The target, a DUF3617 family protein from an unclassified Erythrobacter: MLRTGTTSTRSSGRLRSGAIGAAIAALALVSPVRAAAPELGKLQPLQSGMWEVRDRETKATSRICLRSGTELIRLRHRSNGPCKSYLIEDGPSRVAVQYSCSKSGYGLTTIRRESSTLVQLTSEGMSNGQPFSFSVEARRTGGC

The starting design, a minibinder of 63 residues: MSFEEILEKLGEKLKKQFEEGPNTLLVFIEFHEFQQKNKLSDEEFEEFEEFMFALFAYIIKNR

Structure prediction before any mutation:
């Protein structure tokens, strides 16, 4: 019977990559800048400008001047004071953002980016004691 | 019962409810009803906000 343990212990040199990765991760954890993660995370950019928001059920339309794109997160809470948010899903074409505007309400918004000028969005939650649930298409139409 | 224990029981209820019938809006309605019923202090509301974020993160990750 051959002792196979002698061959498996030679790979200690391969731990260099793992140790480097671990050290880099530890240093990243002490960065204070990352405590305020962007509200849209890894979502690829949306063009700034005037966007038309069309509700799929009611067909109602509205306009919003989009700058960073974070304006889309809280469409039912746009005039509220400071809100907290948390990225539940975070990808280049899709984000899910949960938010709380203190006692005035809270919600969950999903944004699916089809292009830099077109998103599909759902949002649901509570606003001032009223449940809301809506689905919209938002498309850039021009400048503000 | 401590406020943390009350939130843990609410969380267990909502997780089970969601598993039996996924409905995100109903979870938000339950949050609102809990908040209205319990008249939370400012400190309790901050804890409740953290609970709400954690619960949805769990629910969405495990659906």
């Amino acid at each position: 019977m051959l002792r196979t343990g002698t061959t498996s212990t030679r790979s200690s040199g391969r731990l260099r990559s793992g140790a480097i990765g671990a050290a880099i991760a530890a240093l990243a954890l002490v960065s204070p800048v990352r405590a305020a993660a962007p509200e849209l995370g890894k979502l690829q950019p949306l063009q700034s400008g005037m966007w038309e928001v069309r509700d799929r059920e009611t067909k109602a339309t509205s306009r919003i001047c989009l700058r960073s794109g974070t304006e889309l997160i809280r469409l039912r809470h746009r005039s509220n004071g400071p809100c907290k948010s948390y990225l539940i899903e975070d990808g280049p074409s899709r984000v899910a953002v949960q938010y709380s505007c203190s006692k005035s309400g809270y919600g969950l918004t999903t944004i699916r980016r089809e292009s830099s000028t077109l998103v599909q969005l759902t949002s649901e939650g509570m606003s001032n004691g009223q449940p809301f649930s809506f689905s919209v298409e938002a498309r850039r139409t021009g400048g503000c | 019962m401590s406020f943390e224990e009350i939130l843990e029981k609410l969380g267990e209820k909502l997780k089970k409810q969601f598993e039996e019938g996924p409905n995100t809006l109903l979870v938000f309605i339950e949050f609102h009803e809990f908040q209205q019923k319990n008249k939370l202090s400012d400190e309790e509301f901050e804890e409740f906000e953290e609970f709400m974020f954690a619960l949805f993160a769990y629910i969405i990750k495990n659906r």

The site lies mostly on the target's β-strands. The binder's second helix covers target Y106 to L108 and E124 to M126, while its third crosses target K84, Y86, I88 and Q98 to S100. All structures and binding effects here are computed estimates that only experiments could confirm. Each mutant alters the best binder so far, which we call the template.

In the second helix, binder T24 hydrogen-bonds to target E124, and binder F31 rests against target Y106. How does predicted binding shift, if at all, with T24→S + F31→P? It shifts sharply downward, and no reliable complex emerges. Proline lacks the backbone NH that a helix needs, making it the likelier culprit, though serine may contribute.

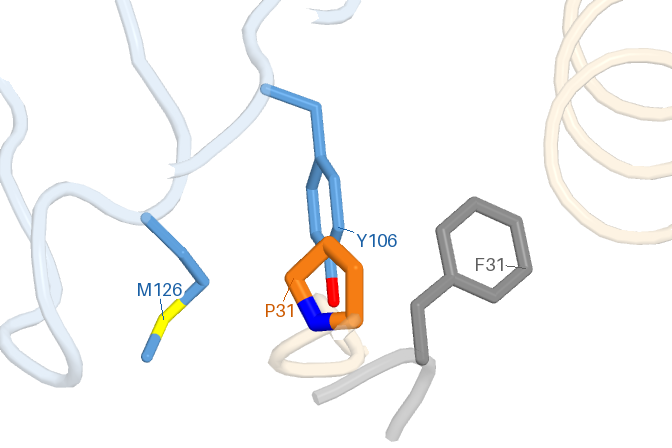
F31→P, overlaid on the template's pose, with the old side chain gray, the new one orange, and target Y106 and M126 blue. Here and below, any dashes link polar atoms that lie close in one sampled model; the discussion ignores those that don't recur across predictions.

Next to binder F31, H32 touches target M126 and makes a backbone hydrogen bond with target Y106. Would F31→T + H32→L tighten or loosen the grip? Loosen it greatly, by prediction, leaving no trustworthy pose. Removing two neighboring rings may leave target Y106 poorly enclosed.

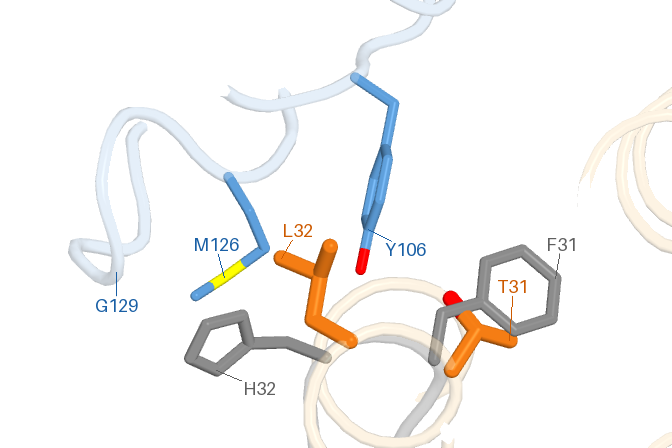
F31→T + H32→L on the template's pose, with target Y106, M126 and G129.

Binder F28 lies across target Y106, G107, L108, E124 and G125, while L40, in a binder loop, only grazes target K103. What would you expect from F28→N + L40→S? Expect much weaker binding, with the binder's placement uncertain. Glycines leave a strand's backbone open to a flat ring, and asparagine is probably too small and polar to cover it.

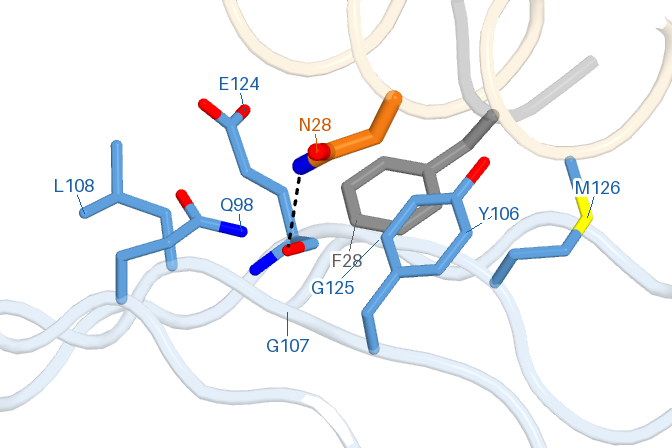
F28→N among target Q98, Y106, G107, L108, E124, G125 and M126.

In the third helix, binder A57 touches target Y86, and binder I60 meets target I88 and L108. With A57→F + I60→Q, would the complex be more or less stable? About equally stable, as modelled. F57 adds contact with target I88, while Q60 keeps I88 but loses L108. The hydrogen bond from binder T24 to target E124 also goes, so gains and losses may cancel.

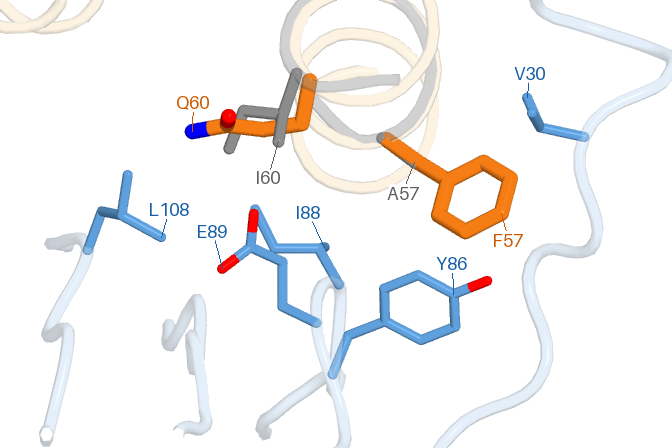
A57→F + I60→Q, the template overlaid on the mutant's pose, with target V30, Y86, I88, E89 and L108.

Binder E49 forms a salt bridge with target K84 and a hydrogen bond with target S100. The binder's terminal R63 pairs with target E89, close to the like charge of target R94. Does E49→D + R63→K retain, exceed or fall short of the template's predicted binding? It falls short. D49 keeps both polar links but stops packing against target S100, and K63 finds no lasting partner. Both charges are conserved, so reach and shape seem to matter.

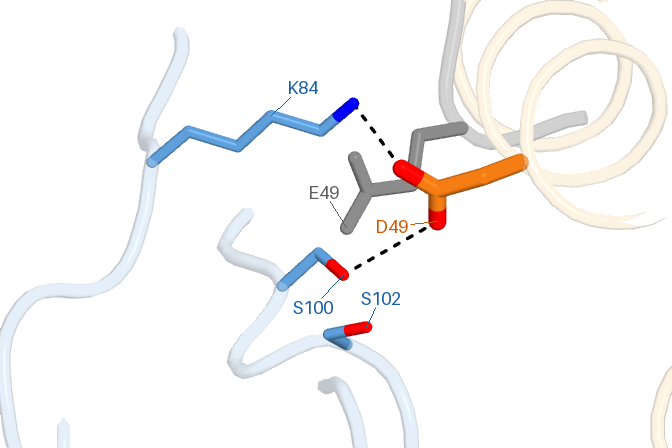
E49→D beside target K84, S100 and S102.

Binder F28 covers the target's two glycines, and binder F56, in the third helix, leans on target Q98. Which way does computed binding move with F28→N + F56→M? Far downward, with no dependable pose to inspect. Both mutants carrying N28 fare badly, which casts suspicion on asparagine without isolating it.

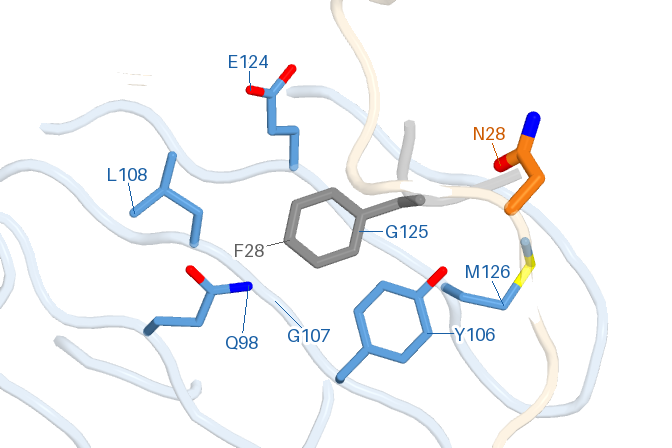
F28→N with target Q98, Y106 to L108 and E124 to M126.

Take binder F28 over the glycines again, with binder L40 at the edge of target K103. Would F28→H + L40→V tighten or loosen the hold? The prediction is a far looser hold and no settled placement. Histidine changes the ring's size and polarity, and branched valine could reshape the loop, but we cannot divide the blame.

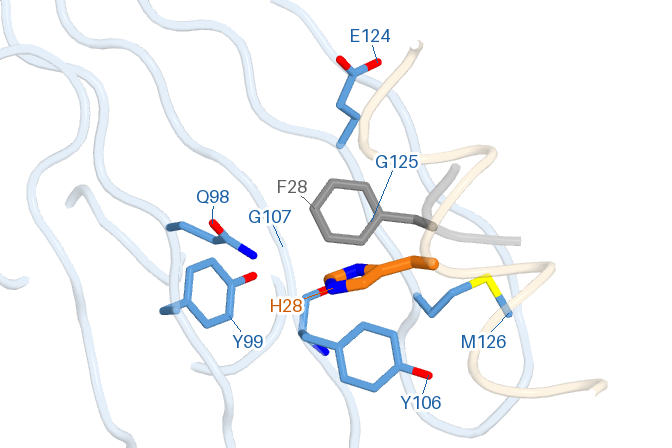
F28→H on the template's pose, with target Q98, Y99, Y106, G107 and E124 to M126.

Binder H32 sits against target M126 and bonds through the backbone with target Y106, whereas binder I59, in the third helix, has no regular partner. What should we expect from H32→Y + I59→L? Expect stronger binding, probably. Y32 keeps the old contacts and adds packing against target Y106 and G129, while binder Q35 gains a hydrogen bond to the backbone of target K103. L59 still makes no lasting contact, so the larger ring is the plausible, unproven cause. Both mutations enter the template.

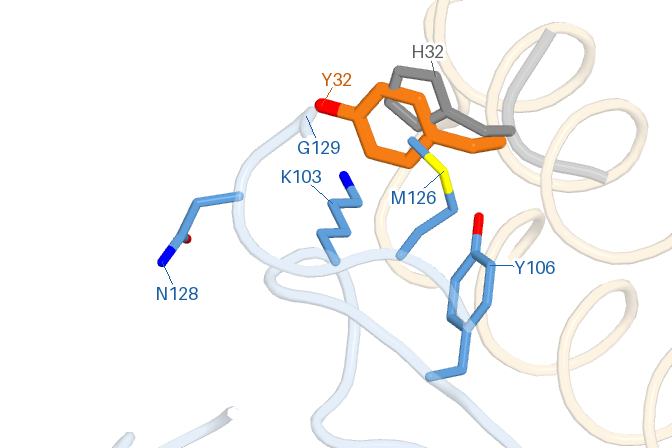
H32→Y near target K103, Y106, M126, N128 and G129.

Binder Q35 now hydrogen-bonds to target K103 and Y106, and binder F53 spans target K84 to Y86 and Q98 to S100. Would Q35→Y + F53→G make the complex more or less stable? Much less stable in the prediction, which offers no credible arrangement. Glycine presumably empties a broad contact and weakens the third helix, and tyrosine may not fit where glutamine does.

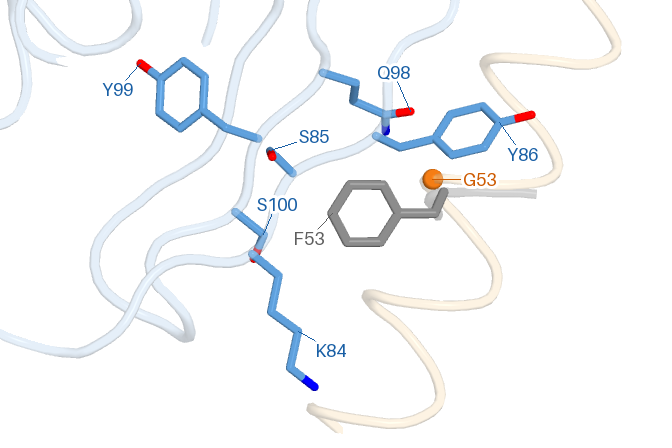
F53→G on the template's pose, over target K84 to Y86 and Q98 to S100.

Binder F28 covers the glycine patch, and binder Y32 touches target Y106, M126 and G129. Does F28→Y + Y32→G match, beat or trail the template? It roughly matches it in predicted binding, and the template stays. G32 hardly reaches the target, but Y28 keeps the ring's packing and adds hydrogen bonds to target Q98 and the backbone of target G107. A gain at one position may be paying for a loss at the other.

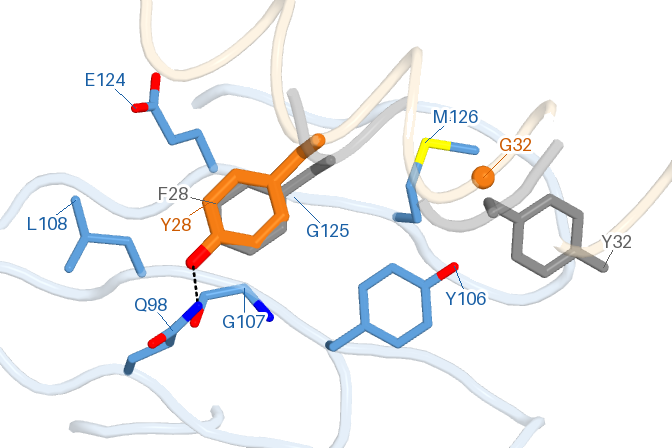
F28→Y + Y32→G with target Q98, Y106 to L108 and E124 to M126.

Binder Y32 lies against target M126, and D42, in the binder's third helix, forms a salt bridge with target K103. Can you tell how modelled binding shifts with Y32→K + D42→N? Steeply downward, and the pose becomes unreliable. Losing a ring while making the binder more positive near a target lysine could explain it.

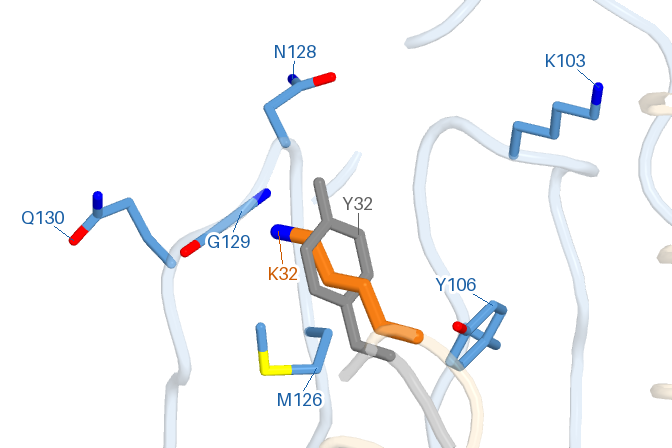
Y32→K on the template's pose, with target K103, Y106, M126 and N128 to Q130.

Starting from that same ring contact and salt bridge, would Y32→W + D42→F tighten or loosen the predicted grip? Neither, likely, so the template is unchanged. W32 keeps tyrosine's partners and extends to target S104 and N128, while F42 has no stable contact. Either the salt bridge matters little or the wider ring makes up for it.

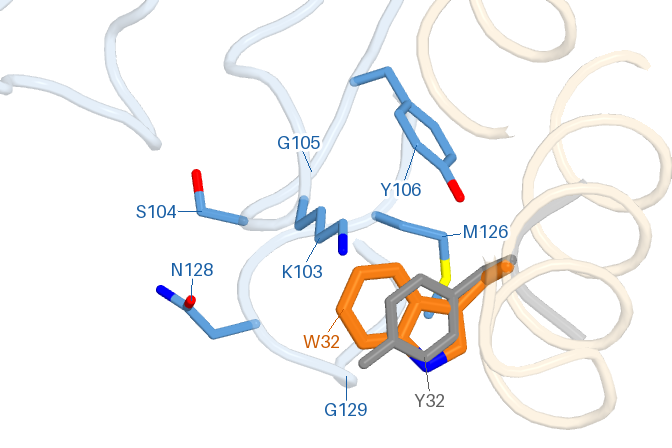
Y32→W beside target K103 to Y106, M126, N128 and G129.

Binder L25, in the second helix, presses on target E124 and G125, and binder D42 still pairs with target K103. What would you expect of L25→N + D42→Q? Expect far weaker binding. N25 only skims the surface, Q42 loses the lysine, and binder I29 comes away from target P131. Since the previous mutant tolerates losing the salt bridge, the missing leucine is the stronger suspect.

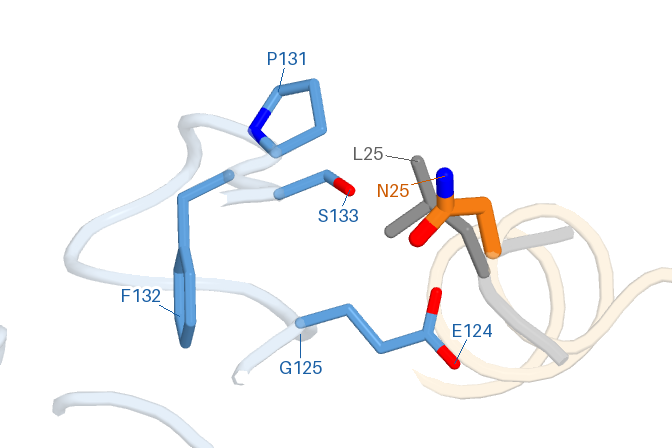
L25→N near target E124, G125 and P131 to S133.

Binder F28 lies on the glycine patch, and its neighbor I29 touches target P131. If F28→M + I29→V goes in, is the complex more or less stable? It is computed to be much less stable. M28 reaches the same residues as phenylalanine, but V29 scarcely meets target P131, and binder Q35 loses target K103. A flexible chain may be a poor substitute for a flat ring, and valine may be too short.

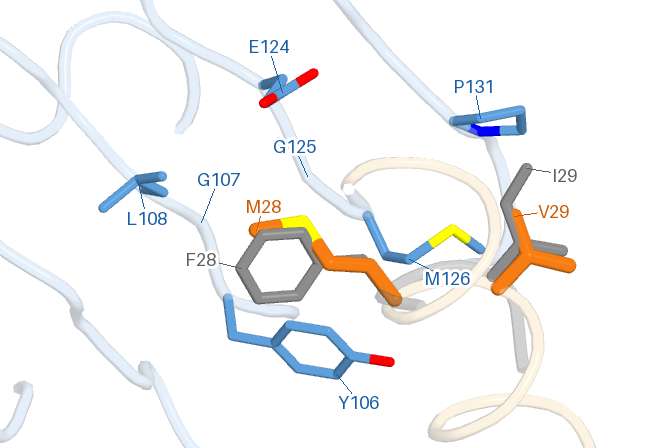
F28→M + I29→V with target Y106 to L108, E124 to M126 and P131.

With binder F28 on that patch, binder F56 now contacts target I88, Q98 and L108. Does F28→H + F56→M retain, exceed or fall short of the template's predicted binding? It exceeds it, and both mutations are carried forward. H28 still covers target Y106, G107 and G125 and adds a hydrogen bond to target Q98, which binder M56 also touches. A ring with a polar edge seems to suit this spot. Each mutation has appeared in a much poorer mutant, so the accompanying mutation or the changed template probably matters.

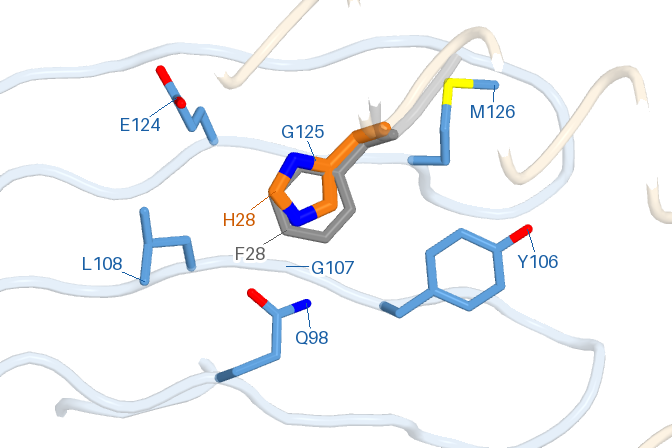
F28→H among target Q98, Y106 to L108 and E124 to M126.

Binder Y32 meets target M126 and G129, and both it and binder Q35 hydrogen-bond with target Y106. How does predicted binding respond to Y32→V + Q35→F? It drops a long way. V32 contacts target M126, Q130 and P131, F35 contacts target M126 and G129, and neither bonds to target Y106. Binder L25 also leaves target E124 and G125, suggesting that the helix slips when those polar links go.

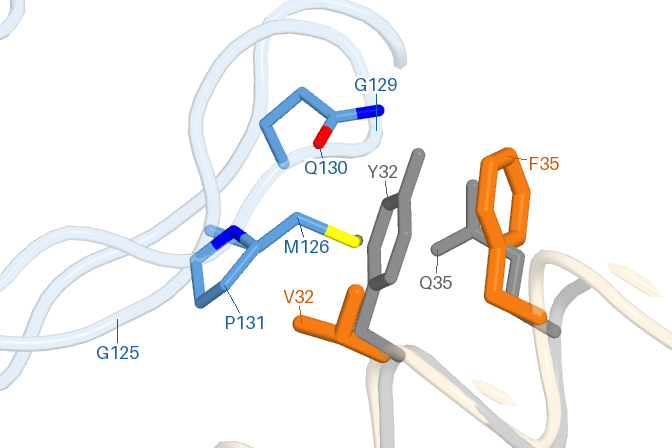
Y32→V + Q35→F, the template overlaid on the mutant's pose, with target G125, M126 and G129 to P131.

Binder F48 supports target Y106 from the third helix, while binder Y32 covers target M126 and G129. Would Y32→F + F48→V tighten or loosen the grip? Loosen it markedly, as computed. F32 keeps tyrosine's contacts, but V48 no longer holds the target, and binder F31 stops packing against target Y106. Thinner aromatic cover there is a likely reason, although the lost hydroxyl cannot be excluded.

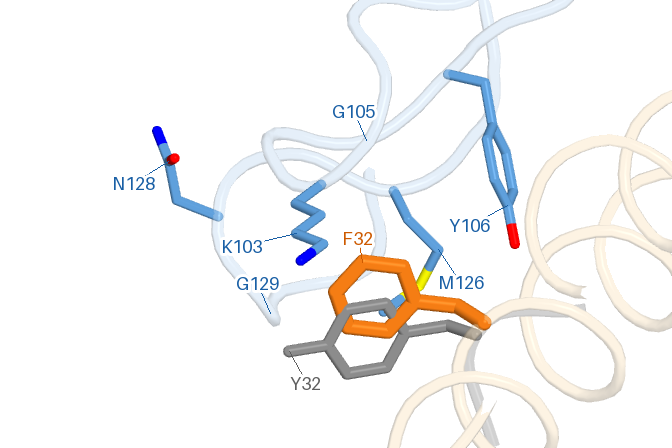
Y32→F with target K103, G105, Y106, M126, N128 and G129.

Along the third helix, binder F45 rests on target S102 and K103, and binder A57 on target Y86. What do you expect from F45→L + A57→I? Expect much weaker binding. I57 adds target I88 and Q98, but L45 loses its hold, and binder T24 and L25 shed contacts. Bulk at 57 is tolerated in the mutant with phenylalanine, so the lost ring at 45, or isoleucine's branching, may be responsible.

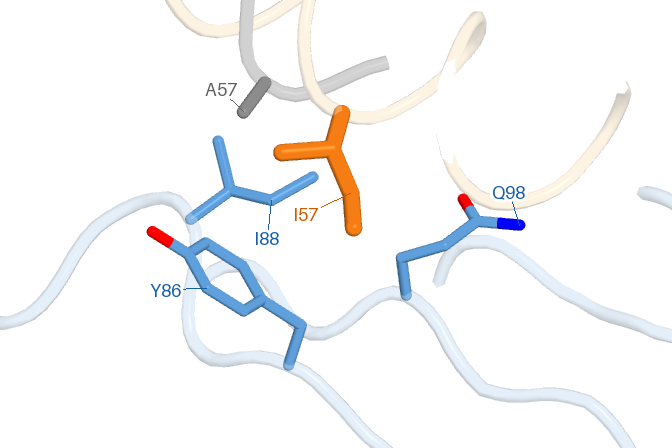
A57→I beside target Y86, I88 and Q98.

The best design carries F28→H + H32→Y + F56→M + I59→L and is predicted to bind far better than the start: MSFEEILEKLGEKLKKQFEEGPNTLLVHIEFYEFQQKNKLSDEEFEEFEEFMFALMAYLIKNR

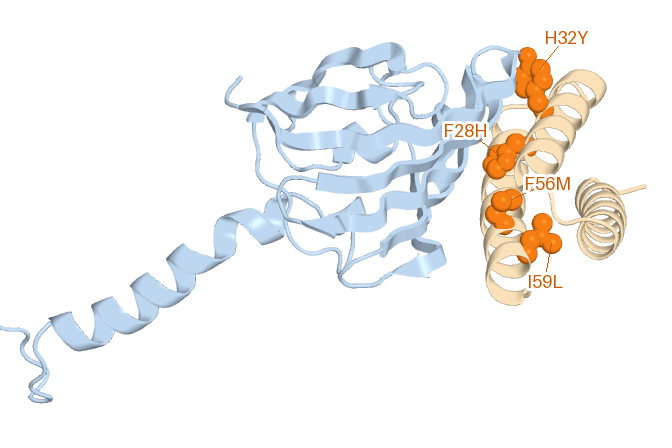
The whole final complex, with the target pale blue, the binder pale orange, and side chains that differ from the start as orange spheres.

What, then, does this target want? Because the mutations come in pairs, each preference is an inference. On the binder's second helix, the predictions favor a flat ring at 28 over target G107 and G125, ideally one that can hydrogen-bond to target Q98, though histidine's benefit depends on context. They favor tyrosine or tryptophan at 32 against target M126 and G129, glutamine at 35 to bond with target Y106, and full-sized hydrophobic side chains at 25 and 29.

They also favor binder F31 and F48 around target Y106, binder F45 against target S102 and K103, binder F53 across the strands, and the reach of binder E49 toward target K84 and S100. Binder positions 42, 56, 57, 59 and 60 accept some change in the right company. The things to avoid are proline within the second helix, shorter side chains at the salt bridges, and trading an interface ring for a small or flexible residue with nothing nearby to compensate.